Designing a nanobody against Cas2

The site on Cas2, a bacterial CRISPR-associated endoribonuclease, mixes greasy loop side chains with charged and polar neighbours. A binder has to cover the former while leaving the latter with partners or access to water. All structures and binding effects here come from computed models of the complex, not from measurement.

Target sequence: MFVLVCFDIVDDKDRRQAVKIIEDYGYRVQKSVFECSGISEEQYLKMKTRLEGCIDNIFDTVRYYRMCKNCIQKMEYSGIGNPPLIKAFRIV

Starting nanobody: QVQLQESGGGLVQAGGSLRLSCAASGNIYSLDAMGWYRQAPGKEREFVAGILDGIIQYADSVKGRFTISRDNAKNTVYLQMNSLKPEDTAVYYCAARDSVTGDMYWGQGTQVTVSS

This is the structural model for those sequences.
């Protein structure tokens, strides 16, 4: 599956830990935006559980956007960057 | 513009108690989350306690010892700190979040010093 992960995390320590966690599953495309492609449902749920362990539920937020193949193929960008990478990171 | 004013900090012996207050003033009607962060010497700022629409969360290091409460009529949040330890020594910052803009507001901080 492809999941876009976006966050707003107040504490620098917690934010650095969240980045380390998400980078096990995807690539950083903006300061607080990650593209997680080619992950299983089990990997997705594990990532969510790990992130929930390092943020607070009062001031911090993480959003997960599960995206369909057709939506990913239609994504565009302006400025510096690359099109979405569907399989740029593979561990298998 | 939102202003946060902390009070209640000071010097206390280990095992003692302090109560911090934070009064919000100005354009406060869109504030939703309020709470406390702290920064000890040589460390990064860390979450202590927060309250959002009746939901309360504490950092693990203070759970069971600290109690947050909020008086919506006074736009004030309180932190009752019991069984204080030297490791609780820090500057305590009041924080608030604007629900419309997502902006964070910070107080100037109040020093809490716990002597052994």
């Amino acid at each position: 599956m492809f999941v876009l992960v976006c966050f707003d995390i107040v504490d620098d320590k917690d934010r650095r830990q969240a980045v380390k966690i998400i980078e096990d599953y995807g690539y950083r495309v903006q300061k607080s935006v990650f593209e997680c492609s080619g992950i299983s449902e089990e990997q997705y749920l594990k990532m969510k559980t790990r992130l929930e362990g390092c943020i607070d539920n009062i001031f911090d937020t993480v959003r997960y956007y599960r995206m369909c193949k057709n939506c990913i193929q239609k994504m565009e960008y302006s400025g510096i960057g690359n099109p979405p990478l569907i399989k740029a990171f593979r561990i298998v | 513009q939102v202003q946060l004013q902390e009070s209640g900090g000071g010097l206390v012996q280990a095992g003692g108690s302090l109560r911090l207050s934070c009064a919000a003033s100005g354009n406060i009607y869109s504030l939703d989350a309020m709470g406390w962060y702290r920064q000890a010497p040589g460390k990064e700022r860390e979450f202590v306690a927060g309250i959002l629409d009746g939901i309360i969360q504490y950092a693990d290091s203070v759970k069971g010892r600290f109690t947050i409460s909020r008086d919506n009529a006074k736009n004030t949040v309180y932190l009752q700190m019991n069984s204080l330890k030297p490791e609780d020594t820090a500057v305590y910052y009041c924080a608030a979040r604007d629900s419309v803009t997502g902006d964070m507001y910070w107080g100037q901080g109040t020093q809490v010093t716990v002597s052994s």

Numbering runs sequentially along each chain, not by an antibody scheme. Swaps are always in the binder, and each round is compared with the parent sequence, the best design so far. Swaps carry forward only where stated.

Round 1. Does L to I at position 52 improve binding? Result: No, predicted binding is far worse. In the parent sequence, this CDR2 leucine rests against target I58. The variant cannot be placed reliably, so the large cost of merely moving a branch goes unexplained.

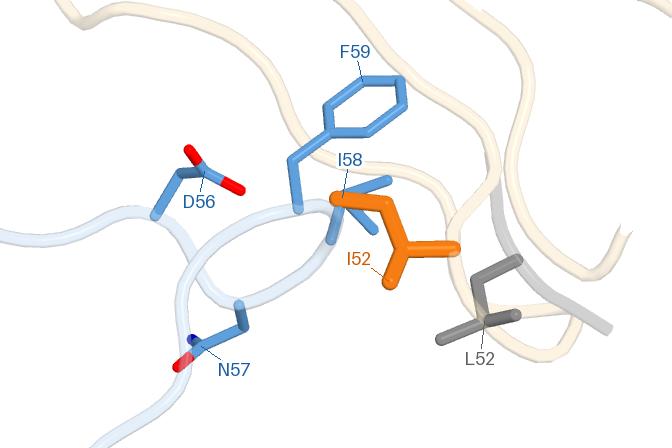
L to I at position 52, overlaid on the parent's pose near target I58 and F59, with the old side chain gray, the new orange and target residues blue. Each close-up shows one of several predicted models, with close polar atoms joined by dashes; the description keeps to bonds found in a majority of the models.

Round 2. Does binding go down after Q to H at position 57 and R to N at position 97? Result: Yes, the prediction drops sharply. Binder Q57 in CDR2 hydrogen-bonds to target N57, and R97 in CDR3 lies against target F59. No dependable complex emerges, and either swap could be responsible.

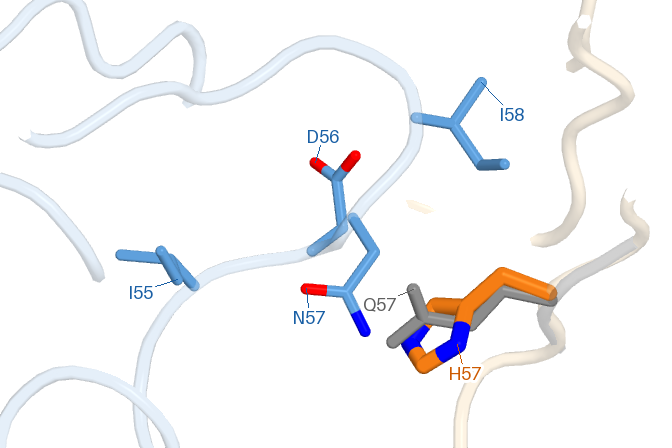
Q to H at position 57, overlaid on the parent's pose near target D56, N57 and I58.

Round 3. How does affinity change with I to L at position 55 and R to K at position 97? Result: Predicted affinity rises, and both swaps are kept. CDR2 position 55 goes from grazing target I58 to packing against it and target N57. K97 retains contact with target F59, adding a hydrogen bond to its backbone and a salt bridge to target D8. Either improvement could explain the gain.

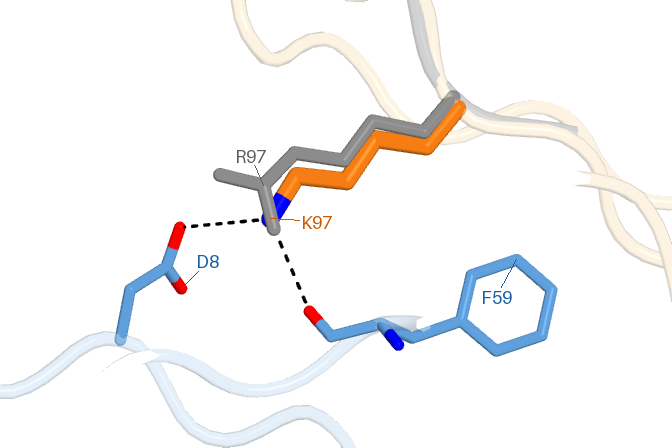
R to K at position 97, with target D8 and F59.

Round 4. Does Q to D at position 57 give the target a stronger partner? Result: Yes, a stronger one in the model, and D57 is kept. The shorter side chain preserves the hydrogen bonds to target N57 and now packs against it too. Yet it brings like charge near target D56, and binder Y37, F47 and L55 each lose a contact, so the contacts do not fully explain the gain.

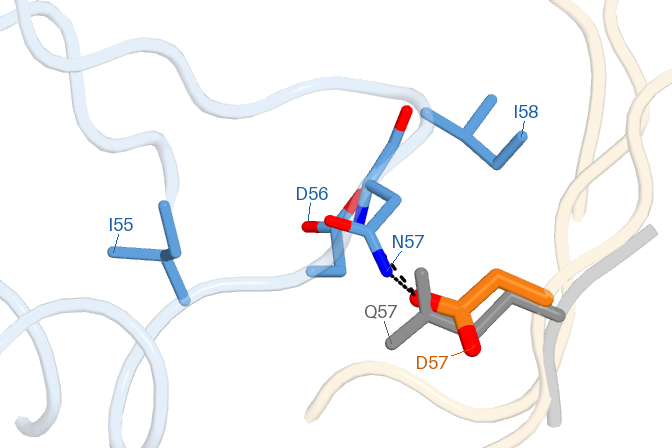
Q to D at position 57, with target D56, N57 and I58.

Round 5. Is affinity gained or lost with L to A at position 55 and D to Y at position 57? Result: Much predicted affinity is lost. Alanine hardly reaches target I58, which leucine covered. Tyrosine touches I58 but gives up the hydrogen bonds to target N57. Both losses may contribute.

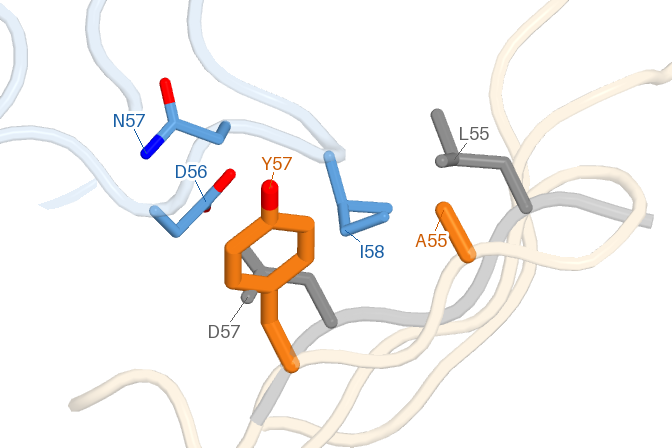
L to A at position 55 and D to Y at position 57, with target D56, N57 and I58.

Round 6. Does I to V at position 51 improve binding? Result: No, it is predicted to be roughly neutral. Both side chains only brush target I58, so this CDR2 position probably has little to lose with one carbon fewer.

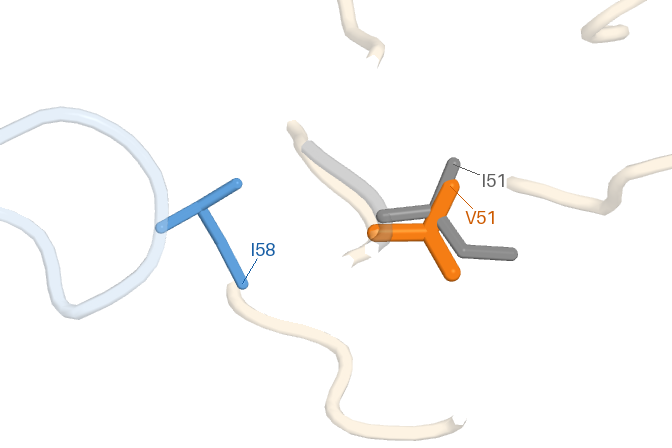
I to V at position 51, with target I58.

Round 7. Does binding go down after G to S at position 50? Result: Yes, predicted binding falls steeply. This CDR2 glycine sits at the edge of target I58 and F59, and the variant finds no convincing placement. Even a small side chain may crowd them, or the backbone may need glycine's flexibility.

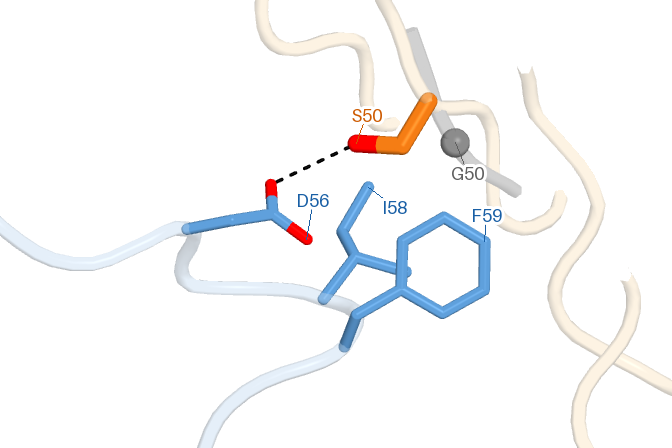
G to S at position 50, with target D56, I58 and F59.

Round 8. How does affinity change with D to A at position 57? Result: Predicted affinity falls. Alanine still touches target I58 and removes the like charge beside target D56, but it forms no hydrogen bonds to target N57. This single swap suggests those bonds outweigh the repulsion.

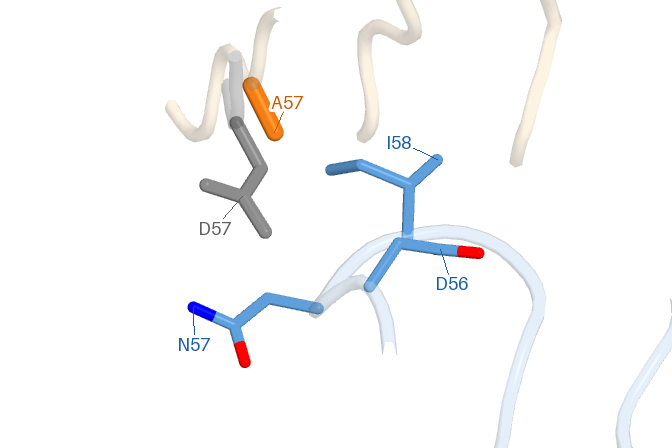
D to A at position 57, with target D56, N57 and I58.

Round 9. Do L to Y at position 55 and D to I at position 57 make a stronger partner? Result: No, a much weaker one is predicted. Y55 still meets target I58, and I57 packs against target N57 and I58. However, the hydrogen bonds vanish and binder L52 loses its hold on I58. Greasy contact seems a poor substitute for polar pairing here.

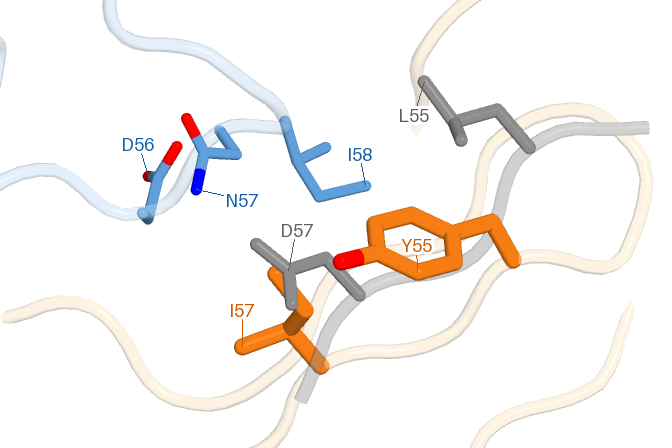
L to Y at position 55 and D to I at position 57, with target D56, N57 and I58.

Round 10. Is affinity gained or lost with I to V at position 51, I to T at position 56 and G to L at position 102? Result: Predicted affinity is gained, and all three are kept. CDR2 positions 51 and 56 only skim target I58 before and after, while CDR3 position 102 has no lasting target contact. The contacts offer no explanation.

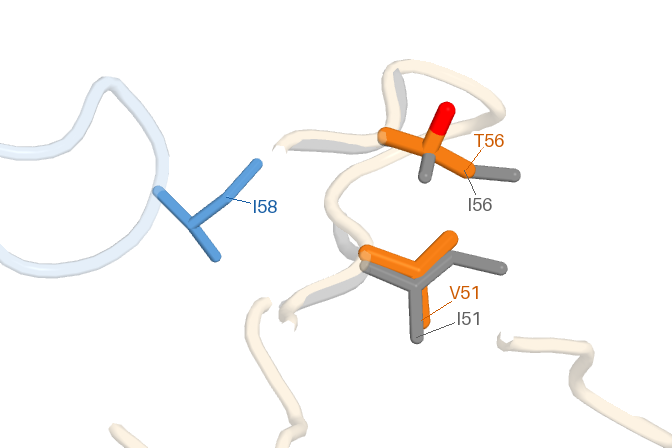
I to V at position 51 and I to T at position 56, with target I58.

Round 11. Does G to W at position 35 improve binding? Result: No, modelled binding is far worse. This CDR1 glycine just reaches target F59, and the variant has no trustworthy pose. Tryptophan may fill space that F59 needs.

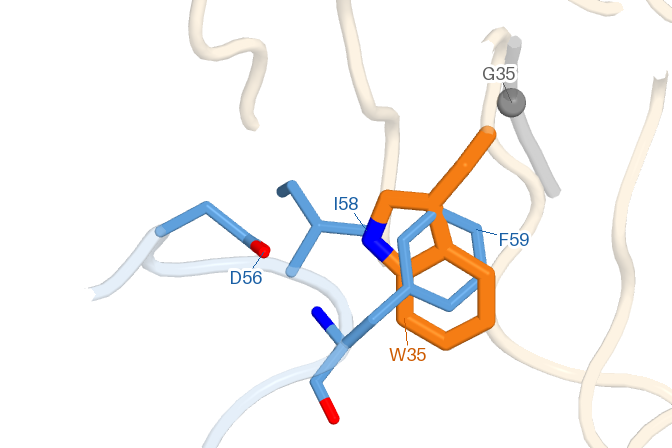
G to W at position 35, overlaid on the parent's pose near target D56, I58 and F59.

Round 12. Does binding go down after G to N at position 35, L to G at position 55 and A to P at position 96? Result: Yes, the prediction drops heavily, with no reliable complex. Asparagine adds bulk near target F59, glycine removes a side chain covering target I58, and proline constrains CDR3 close to F59. Their effects cannot be separated.

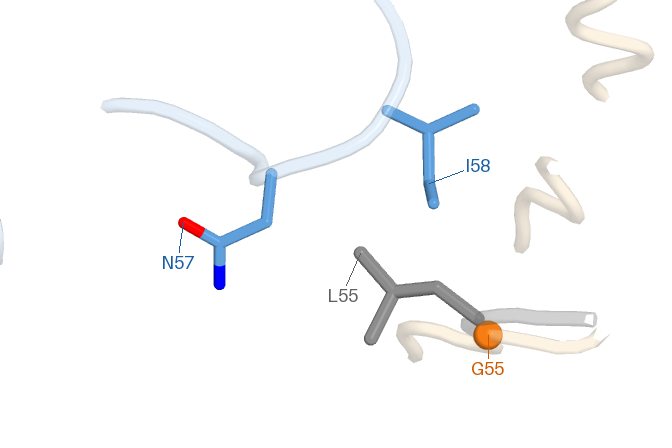
L to G at position 55, overlaid on the parent's pose near target N57 and I58.

Round 13. How does affinity change with V to I at position 51? Result: Predicted affinity holds steady, as does the faint contact with target I58. This reversal suggests that round 10 owes its gain to T56, L102 or both.

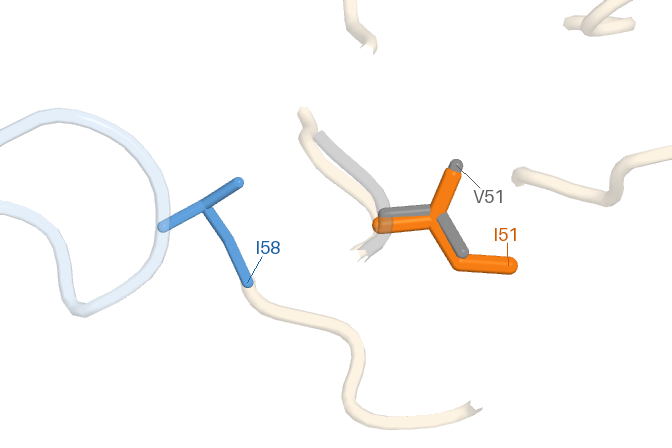
V to I at position 51, with target I58.

Round 14. Do G to F at position 50, V to Y at position 51 and M to E at position 104 make a stronger partner? Result: No, the model gives a far weaker one and cannot settle its position. Two rings arrive near target I58, while a charge replaces the CDR3 methionine lying against target V10 and F59. Crowding and buried charge are both plausible causes.

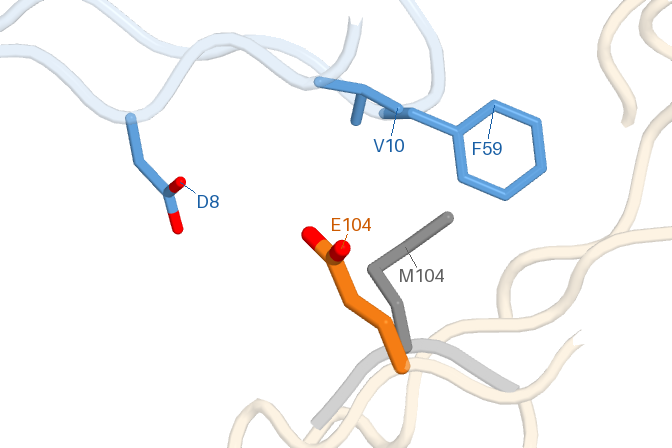
M to E at position 104, overlaid on the parent's pose near target D8, V10 and F59.

Round 15. Is affinity gained or lost with G to H at position 35? Result: A great deal is lost in the prediction, and no credible pose remains. Like tryptophan, histidine probably takes up room that glycine leaves beside target F59.

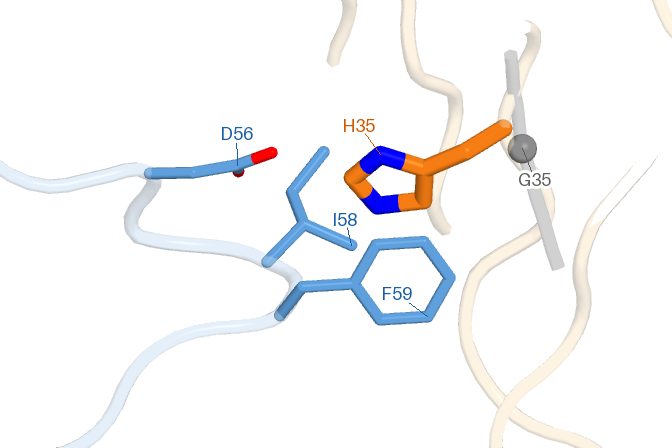
G to H at position 35, with target D56, I58 and F59.

Round 16. Do G to L at position 50, V to I at position 51 and A to E at position 95 improve binding? Result: No, predicted binding is far worse and the placement uncertain. I51 alone is neutral, so suspicion falls on leucine's bulk near target I58 and F59, or on the charge replacing CDR3 A95 against F59.

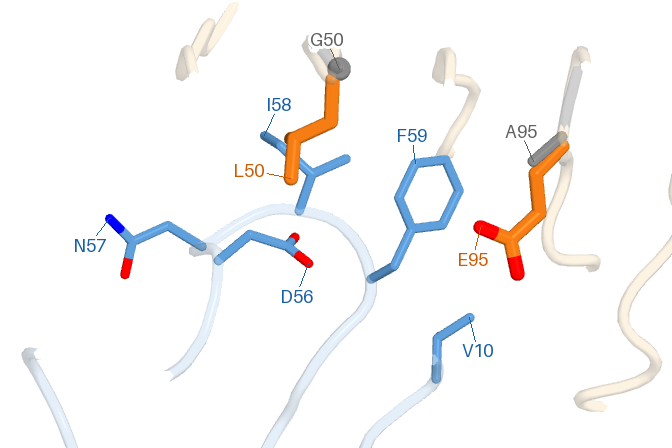
G to L at position 50 and A to E at position 95, overlaid on the parent's pose near target V10, I58 and F59.

Round 17. Does binding go down after I to T at position 28 and L to I at position 52? Result: No, predicted binding stays level. CDR1 position 28 makes no regular target contact either way, and I52 meets target I58 as leucine does. The contrast with round 1 suggests that this swap's effect depends on the surrounding sequence.

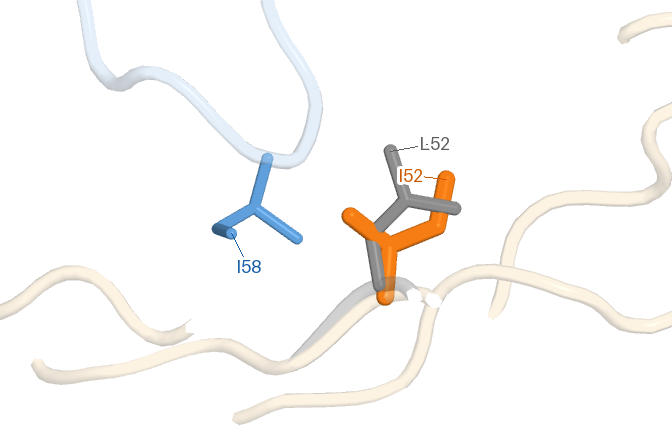
L to I at position 52, with target I58.

Round 18. How does affinity change with L to N at position 55 and D to N at position 57? Result: Predicted affinity falls. N55 scarcely reaches target I58. Binder N57 sheds the charge and bonds to the backbone of target D56, but loses the hydrogen bonds to target N57. Binder Y37 and F47 regain contacts with target D56 and I58 respectively, apparently without making up the difference.

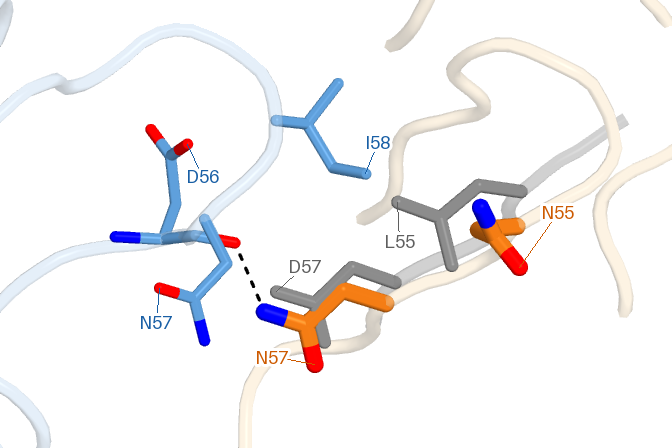
L to N at position 55 and D to N at position 57, with target D56, N57 and I58.

Round 19. Does L to I at position 31 give the target a stronger partner? Result: No, an equivalent one is predicted. Neither side chain at this CDR1 position makes sustained contact with the target, which probably explains the indifference.

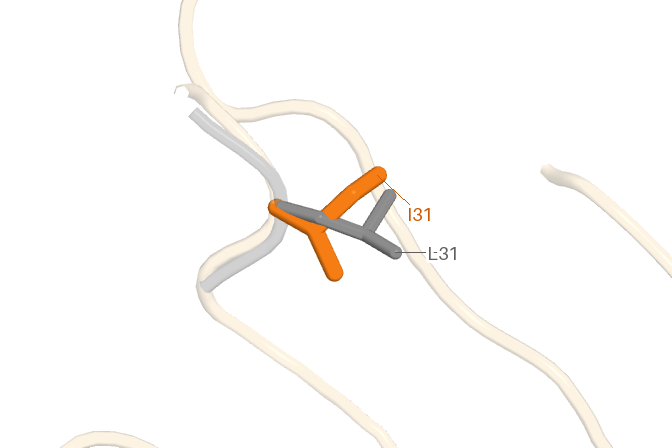
L to I at position 31, with no target residue close enough to draw.

The best design comes from round 10 and carries V51, L55, T56, D57, K97 and L102. Its predicted binding is far better than the starting design's, with moderate confidence in the modelled interface.

Final sequence: QVQLQESGGGLVQAGGSLRLSCAASGNIYSLDAMGWYRQAPGKEREFVAGVLDGLTDYADSVKGRFTISRDNAKNTVYLQMNSLKPEDTAVYYCAAKDSVTLDMYWGQGTQVTVSS

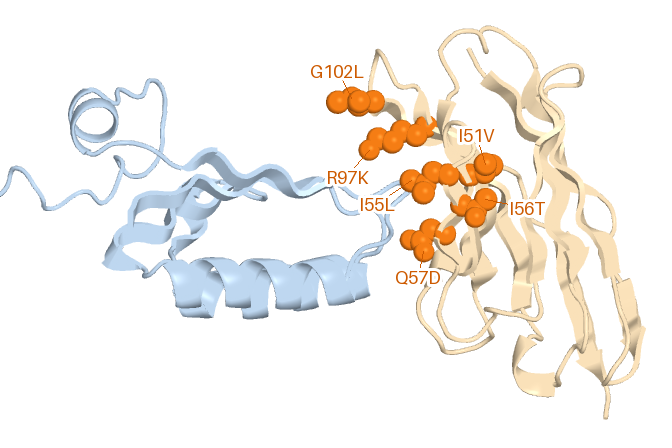
The final complex, with the target pale blue, the binder pale orange and side chains differing from the start as orange spheres.

The predictions favor a roomy, largely nonpolar cradle for target F59, formed by binder A33, Y37, F47, A95 and M104, with glycines at 35 and 50. Binder Y37, M104 and W106 cover target V10, while leucines at 52 and 55 cover target I58.

Around this core, the models favor polar partners: binder D57 hydrogen-bonding to target N57, K97 reaching target D8 and the F59 backbone, and framework E44 and R45 pairing with target R16 and D11 respectively. They argue against adding side chains at 35 or 50 and against giving up the hydrogen bonds at 57. On weaker evidence, from combined swaps only, they also disfavor shrinking L55 or placing acids at 95 or 104.